Designing a minibinder against a Peptidase S1 domain-containing protein

An arginine stands out at this site: it lies on a target helix, while most of its neighbors are oily or small and polar. Close to it on the same face are a tyrosine, a serine and a methionine, and beyond them runs a strand rich in serine, leucine and proline. The target is a Peptidase S1 domain-containing protein from Paniceae, and the binder is a 78-residue minibinder. No experiment was done here: the structures and the binding outcomes are all computed. Each round's changes were made on the running best, the best design up to that point.

Target sequence: MAYSRAMAARKSVVAVLVFRANGKVESGSSFVVKSDLVLASSHCMGVVDLEDEDVLCVRRPKFPRGVEQLPATIIYRDIVMDVAVLRVAGLTCVSPLRFAPEEDATVGESVISVGYCDPDALLTGVTFSRLPSLSPGLVRPEGTRYICTHQGIELYHVLLSCVCMEGMSGGPILSRRGVIGMVDCGGRGAIEMGGHSYTEAKAPHTIIEVLKRCLVLQGILTMEEAIGLELTMEEVLDLIA

Starting binder sequence: MKVDLEKEEQLVTMTYEEFKELIFKLAGVDIDLSDELEVGEAVHIFVLDNNGEPFAFQILKQPDGSLLVNIIKNPKRF

The predicted pose of the binder on its target:
Amino acid sequence: MAYSRAMAARKSVVAVLVFRANGKVESGSSFVVKSDLVLASSHCMGVVDLEDEDVLCVRRPKFPRGVEQLPATIIYRDIVMDVAVLRVAGLTCVSPLRFAPEEDATVGESVISVGYCDPDALLTGVTFSRLPSLSPGLVRPEGTRYICTHQGIELYHVLLSCVCMEGMSGGPILSRRGVIGMVDCGGRGAIEMGGHSYTEAKAPHTIIEVLKRCLVLQGILTMEEAIGLELTMEEVLDLIA
Amino acid sequence: MKVDLEKEEQLVTMTYEEFKELIFKLAGVDIDLSDELEVGEAVHIFVLDNNGEPFAFQILKQPDGSLLVNIIKNPKRF
């Protein structure tokens, strides 16, 4: 069930890339949440704003061979909350990923991280697998970790026993219930007293709050409505223009 | 099944059930991909072993139904 969802989700996880004018390439994973909307981790697009000469795009494999590249535009980017909302016109033949109806992670819940372990391989056409990789794991006993409060919004990470290869940042964490997080980072020994490899993922609450700010920018919500309304993930996604 | 988990990288042909058992013994993970694998497409899986160390599995379902599995101990990042 979680594996069936994760295998299907691979087609809705795309590589996000920024080609800088100086030749540097920023990259990561991202995922489709609406027919032409993609969520990405902001840090995968670099630590600084895009310049006019920079190119932001998504890539996915074409079958039987080749790479499809589509231009992307930033609808909203929050560098501190580390979420970007991208419009990708022409992104067809995808099934948008759905978030779990009860967004909170459950300790011990089985999960699968889905992402490109080497998004740069799409640049050269050399790849071991043409679809994103899978990393099964569990929600760790710590559950979630408070990171900070930014502009009145508390940021939390879900803690997972998945392997996080560098390119997997921005990809979804899937459970039987749906998406329960977006990969932020991973490491070895960062979690106290264990020293094991792990993955940290942004909690869905953070993503909802970013999407509300996107709606305020679009003029669809007032700031008062964004603060006062308890909107589900599906409700905020439905409202985005 | 001729798998030596001390090797850095190895390529082994096995059945799906042998693969499932290998992953469970290595990592305590119960893989459930029997209905999801398509002939000719590679699937890339990362697991943490029982000691918290990463393994990569690159699997390819062959026309005869067996799996060609590349096993990489402590995969490198690029």
């Amino acid at each position: 069930m979680a594996y069936s969802r994760a295998m299907a989700a691979r087609k809705s996880v795309v590589a996000v890339l920024v080609f800088r004018a100086n030749g540097k390439v920023e990259s990561g994973s991202s995922f489709v949440v609406k027919s032409d909307l993609v969520l990405a981790s902001s840090h995968c697009m670099g630590v600084v704003d895009l310049e006019d000469e920079d190119v932001l795009c998504v890539r996915r494999p074409k079958f039987p061979r080749g790479v499809e590249q589509l231009p992307a535009t930033i609808i909203y980017r929050d560098i501190v909350m580390d979420v970007a909302v991208l419009r990708v016109a022409g992104l067809t033949c995808v099934s948008p990923l759905r978030f779990a109806p009860e967004e909170d992670a459950t300790v011990g819940e089985s999960v699968i991280s889905v992402g490109y372990c080497d998004p740069d391989a799409l640049l050269t056409g050399v790849t071991f697998s043409r679809l994103p990789s899978l990393s099964p794991g569990l929600v760790r006993p710590e559950g979630t970790r408070y990171i900070c409060t930014h502009q009145g919004i508390e940021l939390y990470h879900v803690l997972l026993s998945c392997v996080c290869m560098e390119g997997m940042s921005g990809g979804p964490i899937l459970s039987r219930r749906g998406v329960i997080g977006m990969v932020d980072c991973g490491g070895r020994g960062a979690i106290e007293m264990g020293g094991h490899s792990y993955t940290e993922a942004k909690a869905p609450h953070t993503i909802i709050e970013v999407l509300k700010r996107c709606l305020v920018l679009q003029g669809i919500l007032t700031m008062e409505e964004a603060i006062g309304l308890e909107l589900t993930m599906e409700e905020v996604l439905d409202l985005i223009a | 099944m001729k798998v030596d988990l001390e090797k850095e990288e190895q390529l082994v042909t096995m059945t799906y059930e042998e693969f499932k058992e290998l992953i469970f013994k290595l990592a305590g993970v119960d893989i459930d991909l029997s209905d999801e694998l398509e002939v000719g497409e590679a699937v890339h899986i990362f697991v943490l072993d029982n000691n918290g160390e990463p393994f990569a599995f690159q699997i390819l379902k062959q026309p005869d139904g067996s799996l060609l599995v590349n096993i990489i101990k402590n995969p490198k990042r690029f």

1. Round 1 combined Ile31Val/Leu33Val/Glu36Arg/Pro54Ala, and the set was predicted to underperform the starting design by a wide margin, so the start was kept. Three of these positions lie in the binder loop facing the target's first helix, and Pro54 is on strand 3. Val31 still touched the target's Tyr3, but Val33 lost Met7, and Ala54 only grazed Val163. Arg36 kept Ser4 and Met7. Elsewhere, the binder's Glu53 lost its salt bridge to the target's Arg188. The smaller side chains may have covered the target less well, though the set cannot be separated.

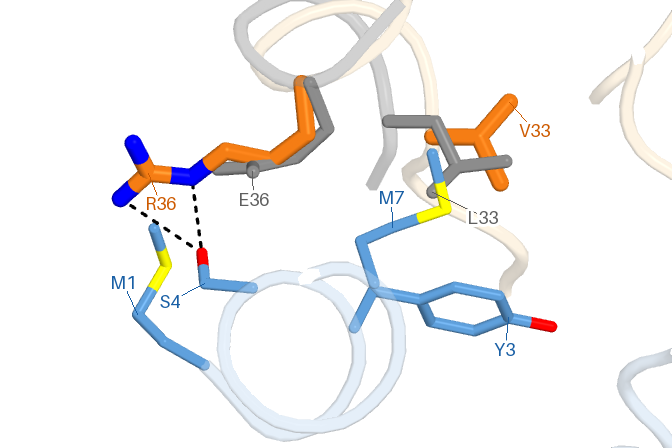
Close-up of Glu36Arg and Leu33Val near target residues Tyr3, Ser4 and Met7, with the old side chains gray, the new ones orange and the target's residues blue. In every panel, a dashed line is a polar contact in that particular model; the text goes by what most predictions agree on, which may be fewer bonds.

2. Round 2 tried Glu36Gln/Leu37Ala/Ile45Leu/Arg77Ile. Following these changes, the complex with the target was predicted to be far less stable, and the start remained the running best. Gln36 gained a hydrogen bond to the target's Ser4, Leu45 settled against Leu134 and Pro136, and Ile77, near the binder's C-terminus, reached Met165. Against that, Asp32 lost Tyr3 and Pro75 lost Met165. These contacts do not explain so large a drop.

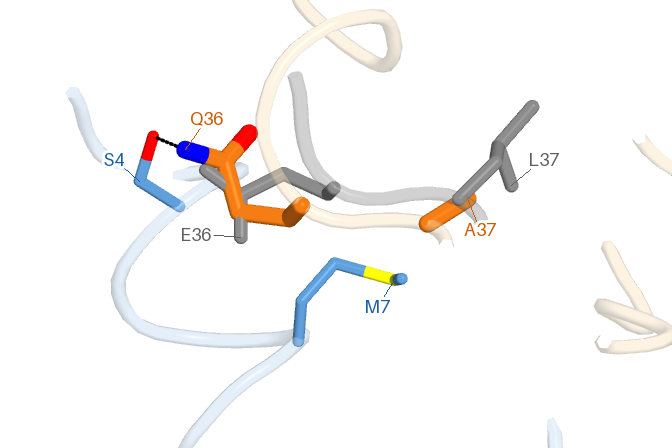
Close-up of Glu36Gln and Leu37Ala near target residues Ser4 and Met7.

3. Round 3 made one change, Pro54Ser, on strand 3. For the binder carrying it, association with the target was predicted to be disfavored relative to the running best, which stayed in place. Ser54 kept Val163 and added a hydrogen bond to the target's His196, so its own contacts grew. The losses were elsewhere: Asp32 left Tyr3, Ala42 left Ser129, and Glu53 gave up its salt bridge with Arg188. Losing that charge pair may have cost more than the new hydrogen bond returned.

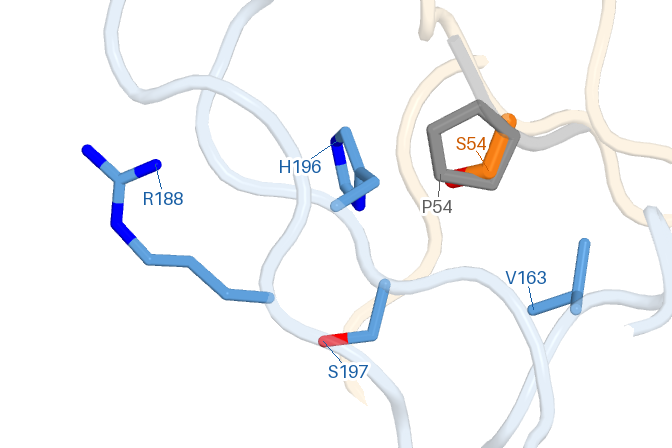
Close-up of Pro54Ser near target residues Val163, Arg188, His196 and Ser197.

4. Round 4 changed Phe46Leu, on strand 2. Predicted binding by this variant surpassed that of the running best, and Leu46 was carried forward. Phe46 had rested on the target's Cys117, Ser133, Val163 and Met165. Leu46 gave up Cys117 and Met165, kept the other two and picked up Met168, while the backbone hydrogen bonds to Leu134 and Ser135 were unchanged. The smaller leucine probably fits this pocket better than the bulky ring.

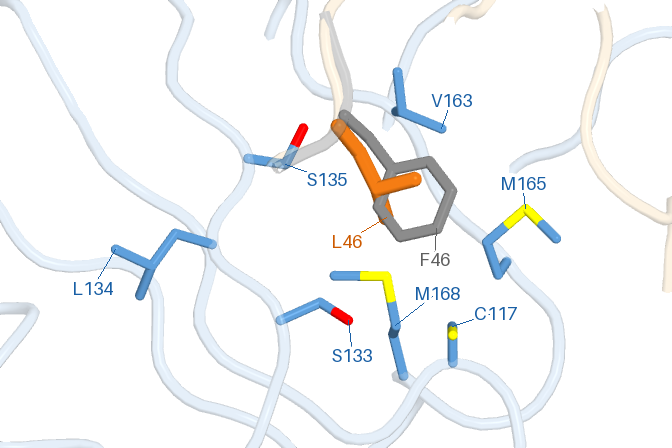
Close-up of Phe46Leu near target residues Ser133, Leu134, Ser135, Val163 and Met168.

5. Round 5 changed Phe78Gln, the binder's last residue. The change likely leaves complex formation about as it was, according to the prediction, and the Leu46 design stayed the running best. Phe78 had lain against the target's Met165; Gln78 merely brushed Glu166. An oily contact at the chain's end was lost without a clear predicted cost, so it probably contributes little.

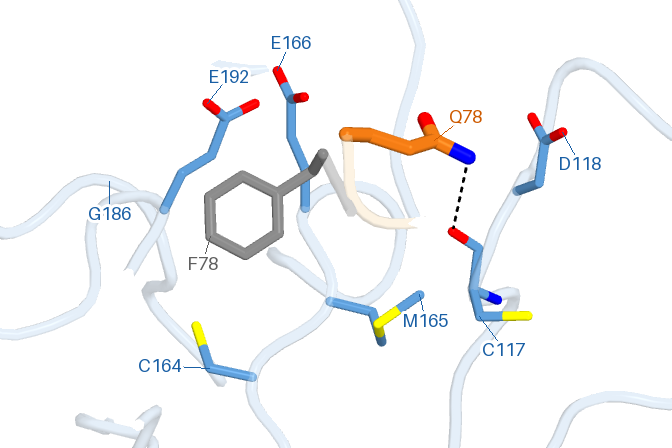
Close-up of Phe78Gln near target residues Asp118, Met165 and Glu166.

6. Round 6 combined Val29Leu/Ile31Val/Glu36Ala/His44Glu. With these applied, contact with the target was predicted to strengthen, and all four were carried forward. Leu29 reached beyond Pro136 to Gly137 and Leu138, Val31 added Pro136 to Tyr3, and Ala36 exchanged Ser4 and Met7 for Tyr3. Glu44, on strand 2, kept His44's hydrogen bond to the target's Ser133. The binder also shifted: Leu37 and Glu41 now touched Met7, and the backbone of Ala42 bonded to Arg10 instead of Ser129. The longer Leu29 may help by covering more oily surface, but no single change can be credited.

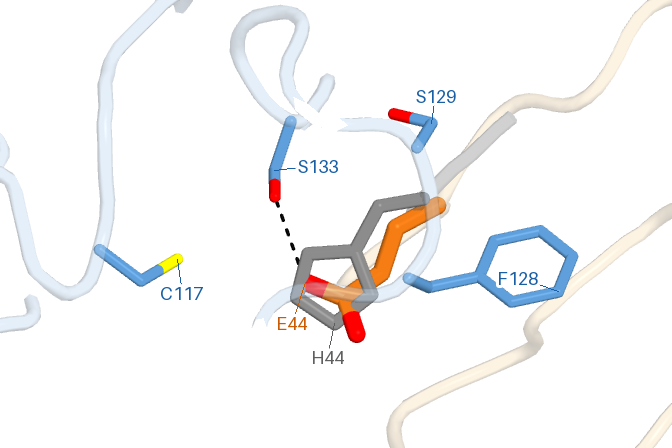
Close-up of His44Glu near target residues Cys117, Phe128, Ser129 and Ser133.

7. Round 7 repeated Phe78Gln, now on the shifted design. The variant was predicted to match the running best, which was kept. Phe78 again gave up Met165, and Gln78 only skimmed the target's Asp118. Pro54 regained Val163, while Ile45 lost Leu134. The same result in both poses suggests that this end of the chain tolerates a polar side chain.

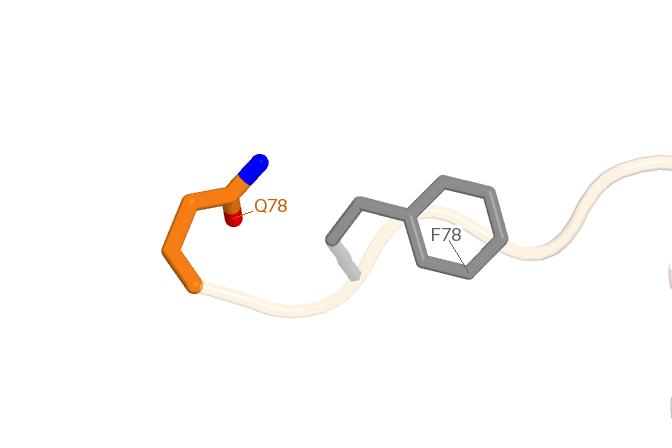
Close-up of Phe78Gln, with the old binder laid onto the new pose and no target residue close enough to be drawn.

8. Round 8 changed Glu44Met on strand 2. Following it, the complex was predicted to be about equally stable, and Glu44 stayed in the running best. Met44 lost the side-chain hydrogen bond to the target's Ser133 but still lay against that residue and added Cys117. The backbone pairing with Leu134 held. An oily contact seems to have made up for the lost polar one.

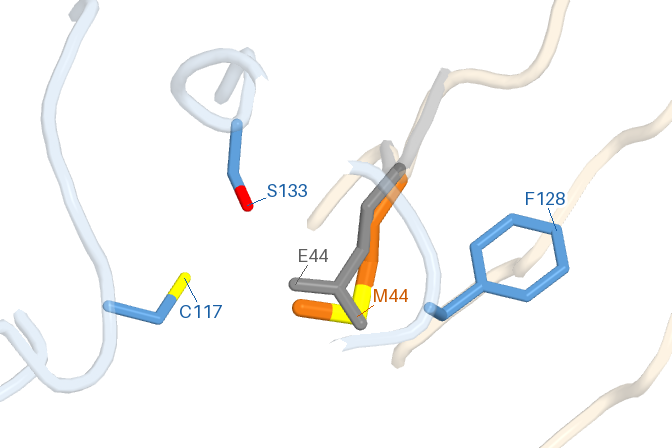
Close-up of Glu44Met near target residues Cys117, Phe128 and Ser133.

9. Round 9 combined Asp35Asn/Glu41Pro/Leu46Lys/Ile59Met. For the binder carrying them, association with the target was predicted to be strongly disfavored relative to the running best, which stood. The model settled on no reliable placement, so there are no new contacts to interpret. Before the changes, Glu41 formed a salt bridge with the target's Arg10, and Leu46 filled a pocket that includes Val163 and Met168. Lysine would bring a charge into that mostly oily pocket, one plausible cost among several.

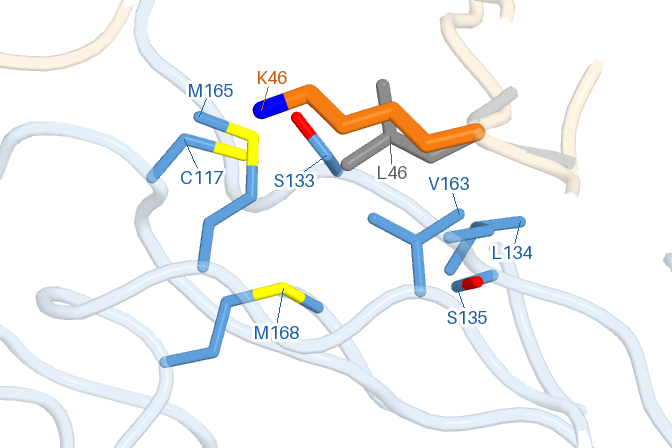
Close-up of Leu46Lys laid onto the earlier design's pose, near target residues Ser133, Ser135, Val163 and Met168.

10. Round 10 combined Leu29Glu/Glu44Phe/Leu48Phe/Arg77Phe. Predicted binding trailed that of the running best by a wide margin, and none of the changes was kept. Glu29 made a hydrogen bond to the target's Tyr3 but lost Gly137 and Leu138. Phe44 gave up its hydrogen bond to Ser133 and touched Cys117. Phe48 added Ser197 to Cys162 and Val163, and Phe77 reached Met165. A charged glutamate probably suits the oily surface at Pro136 and Leu138 less well than leucine, but its share of the loss is unknown.

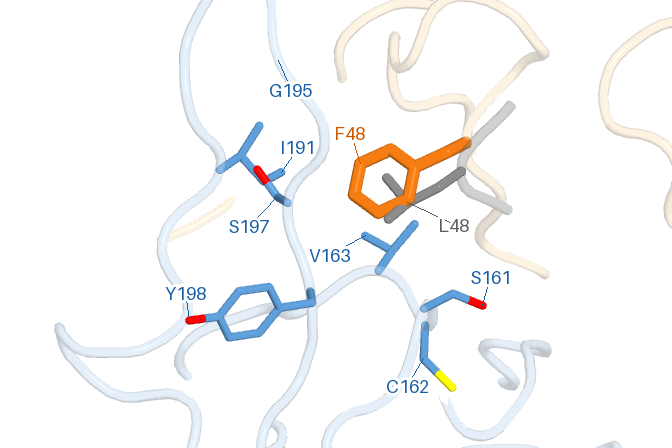
Close-up of Leu48Phe near target residues Cys162, Val163 and Ser197.

11. Round 11 combined Ala36Pro/Glu41Arg/Glu44Phe/Phe78Val. The set likely disfavors complex formation, and the predicted loss was large, so the running best was unchanged. Once more the model gave no trustworthy placement. The changes displaced Ala36 from Tyr3, Glu41 from Met7 and Arg10, Glu44 from Ser133, and Phe78 from Met165. Arg41 would set a positive charge near the target's own Arg10, where like charges repel; that may be part of the cause.

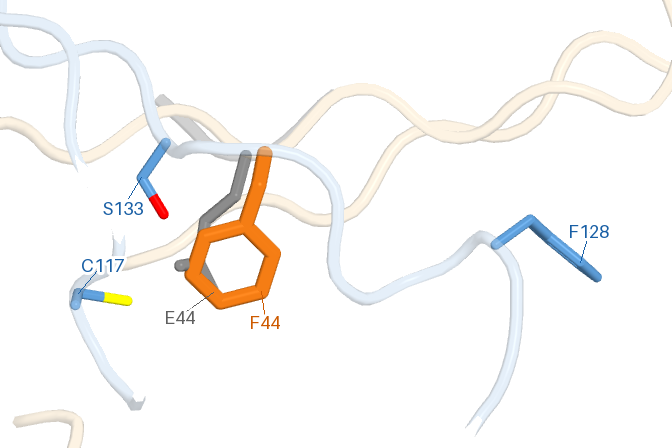
Close-up of Glu44Phe near target residues Cys117, Phe128 and Ser133.

12. Round 12 changed Glu53Asp on strand 3. With it applied, contact with the target was predicted to persist about unchanged, and Glu53 was retained. In this pose Glu53 only skirted the target's His196, and the shorter Asp53 held no lasting contact. The charge is the same and there was little to lose, which fits the flat result.

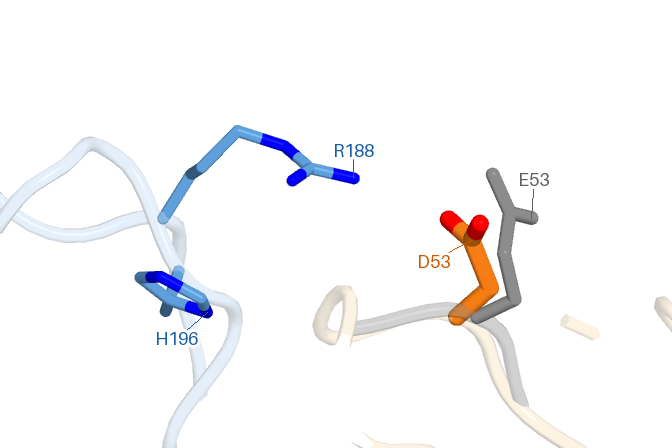
Close-up of Glu53Asp near target residues Arg188 and His196.

13. Round 13 combined Leu29Tyr/Glu44Val/Leu46Phe/Ile59Arg, a set predicted to underperform the running best by a wide margin; the running best stayed. Tyr29 kept Pro136, Gly137 and Leu138. Val44 lost Ser133 and turned to Phe128. Phe46 returned to Cys117 and Met165 but gave up Met168, and Arg59 made only passing contact with Met7 and Phe128. Val31 and Ala36 both lost Tyr3, and Glu41 lost Met7. The bulkier ring at 46 may again fit poorly, as round 4 suggested, though the other changes blur the point.

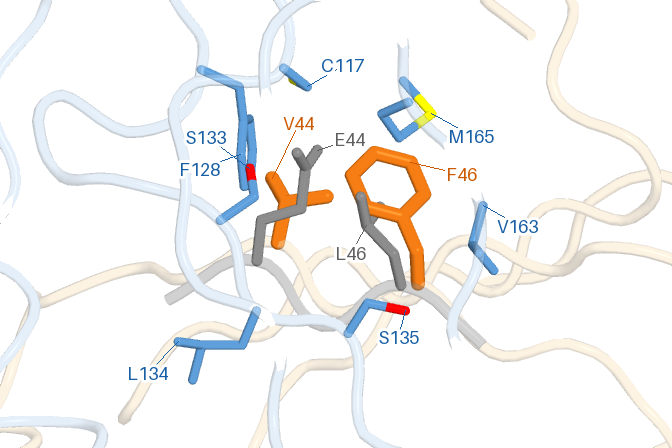
Close-up of Leu46Phe and Glu44Val near target residues Cys117, Phe128, Ser133, Val163 and Met165.

14. Round 14 changed Glu41Leu alone, at the start of strand 2. Following it, the complex was predicted to be far less stable, and Glu41 was kept. Leu41 still rested on the target's Met7 but could not form the salt bridge with Arg10, and Leu37 also lost Met7. Leucine has no charge to pair with the arginine, which is the likeliest reason for the drop.

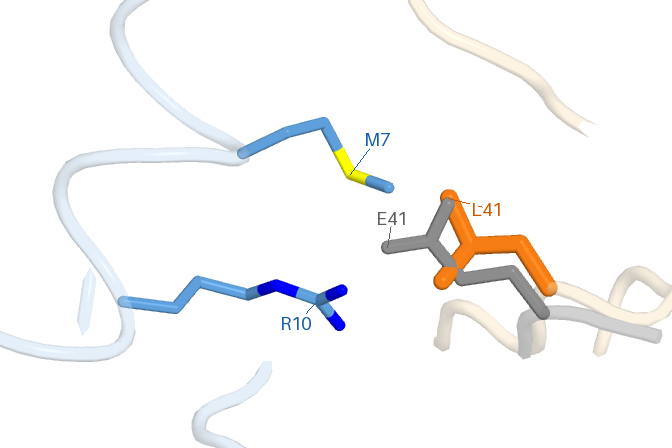
Close-up of Glu41Leu near target residues Met7 and Arg10.

15. Round 15 changed Leu60Pro on strand 3. For this binder, association was predicted to be disfavored relative to the running best, which remained. Leu60 had not touched the target, whereas Pro60 met Phe128. Asp35 gained a hydrogen bond to the backbone of Ser4, but Glu41 swung from Met7 and Arg10 to the target's Phe63 and Leu131. Losing the Glu41–Arg10 charge pair probably accounts for part of the decline, in line with round 14.

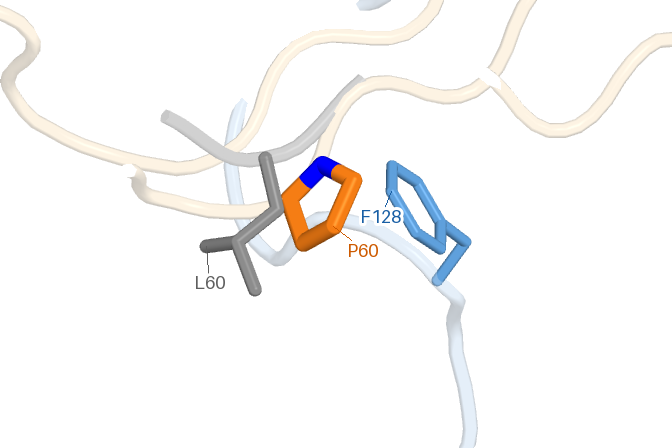
Close-up of Leu60Pro near target residue Phe128.

16. Round 16 combined Ala42Tyr/Glu44Phe/Leu48Met/Phe78Ser. Predicted binding trailed that of the running best by a wide margin, and the set was dropped. Tyr42 lost both the backbone hydrogen bond to Arg10 and the contact with Phe128. Phe44 traded its hydrogen bond to Ser133 for Cys117 and Phe128, Met48 lost Cys162, and Ser78 no longer touched the target. Tyrosine is much larger than alanine and may not fit at 42, but the set does not isolate it.

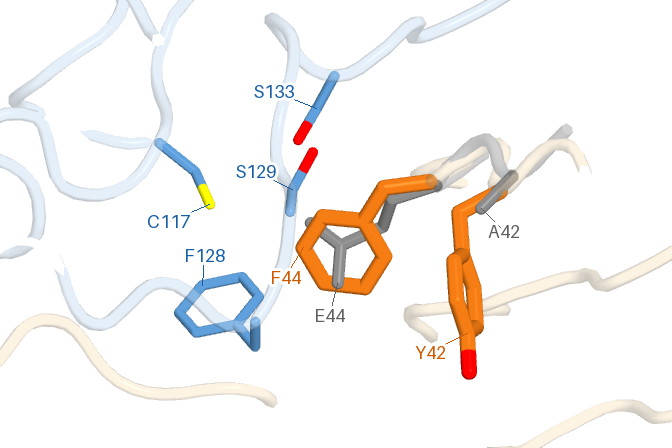
Close-up of Glu44Phe and Ala42Tyr near target residues Cys117, Phe128, Ser129 and Ser133.

17. Round 17 combined Asp35Thr/Glu41Gly/Glu44Gln/Glu53Tyr. The set likely disfavors complex formation, again with a large predicted loss, and the running best stood. Thr35 gained a hydrogen bond to Ser4, and Gln44 kept the one to Ser133 while adding Phe128. Gly41 lost Met7 and Arg10 altogether, and Tyr53 just grazed Ile191. Leu29 also drew back from Gly137 and Leu138. Removing the charge at 41 is a plausible main cause, given round 14.

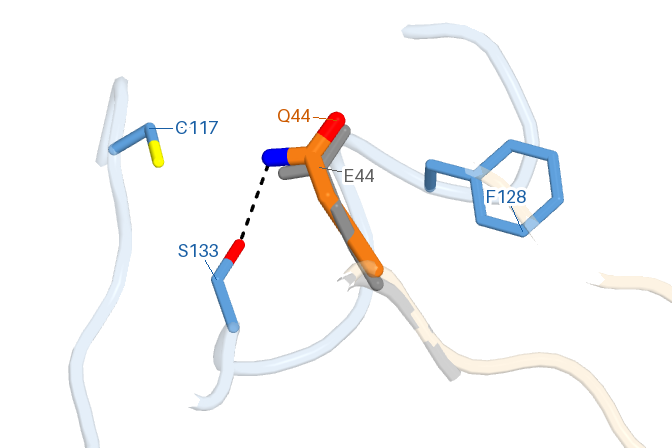
Close-up of Glu44Gln near target residues Cys117, Phe128 and Ser133.

The overall best was the round 6 design, which carries Leu29, Val31, Ala36, Glu44 and Leu46 and was predicted to be far better than the start.

Final binder sequence: MKVDLEKEEQLVTMTYEEFKELIFKLAGLDVDLSDALEVGEAVEILVLDNNGEPFAFQILKQPDGSLLVNIIKNPKRF

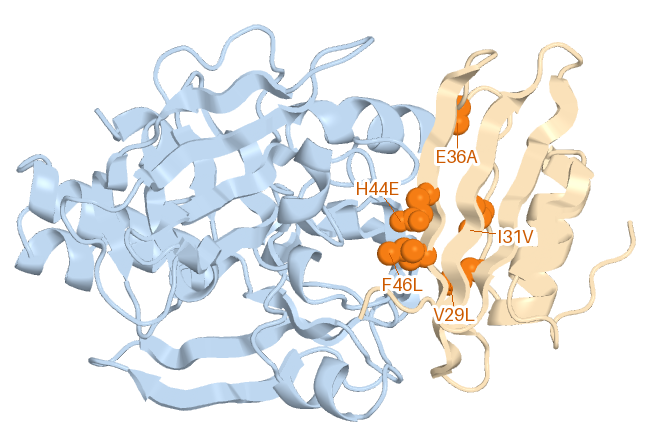
The whole final complex, with the target pale blue, the binder pale orange and the side chains that differ from the start shown as orange spheres.

What this target wants from a binder, as far as the predictions favor it, is an acid facing Arg10 and a well-fitted oily strand beside it. Position 41 is the clearest case: glutamate pairs with Arg10, and leucine alone was costly even though it kept Met7. Position 46 favors leucine over phenylalanine, in the pocket of Ser133, Val163 and Met168; lysine there failed only as part of a set. Position 29 seems to suit an oily side chain long enough to reach Pro136, Gly137 and Leu138, and Val31 and Ala36 go with it against Tyr3, though these were never tested singly.

Position 44 is more forgiving. Glutamate and methionine came out about equal, while phenylalanine, valine and glutamine appeared only in losing sets. Position 78 accepts glutamine, and position 53 accepts aspartate. On strand 3, the predictions favor keeping Pro54, tested singly only before the binder shifted, and avoiding proline at 60. Above all, avoid changes that cost the acid at 41 its partner, and be wary of bulk at 42, where the evidence is only suggestive.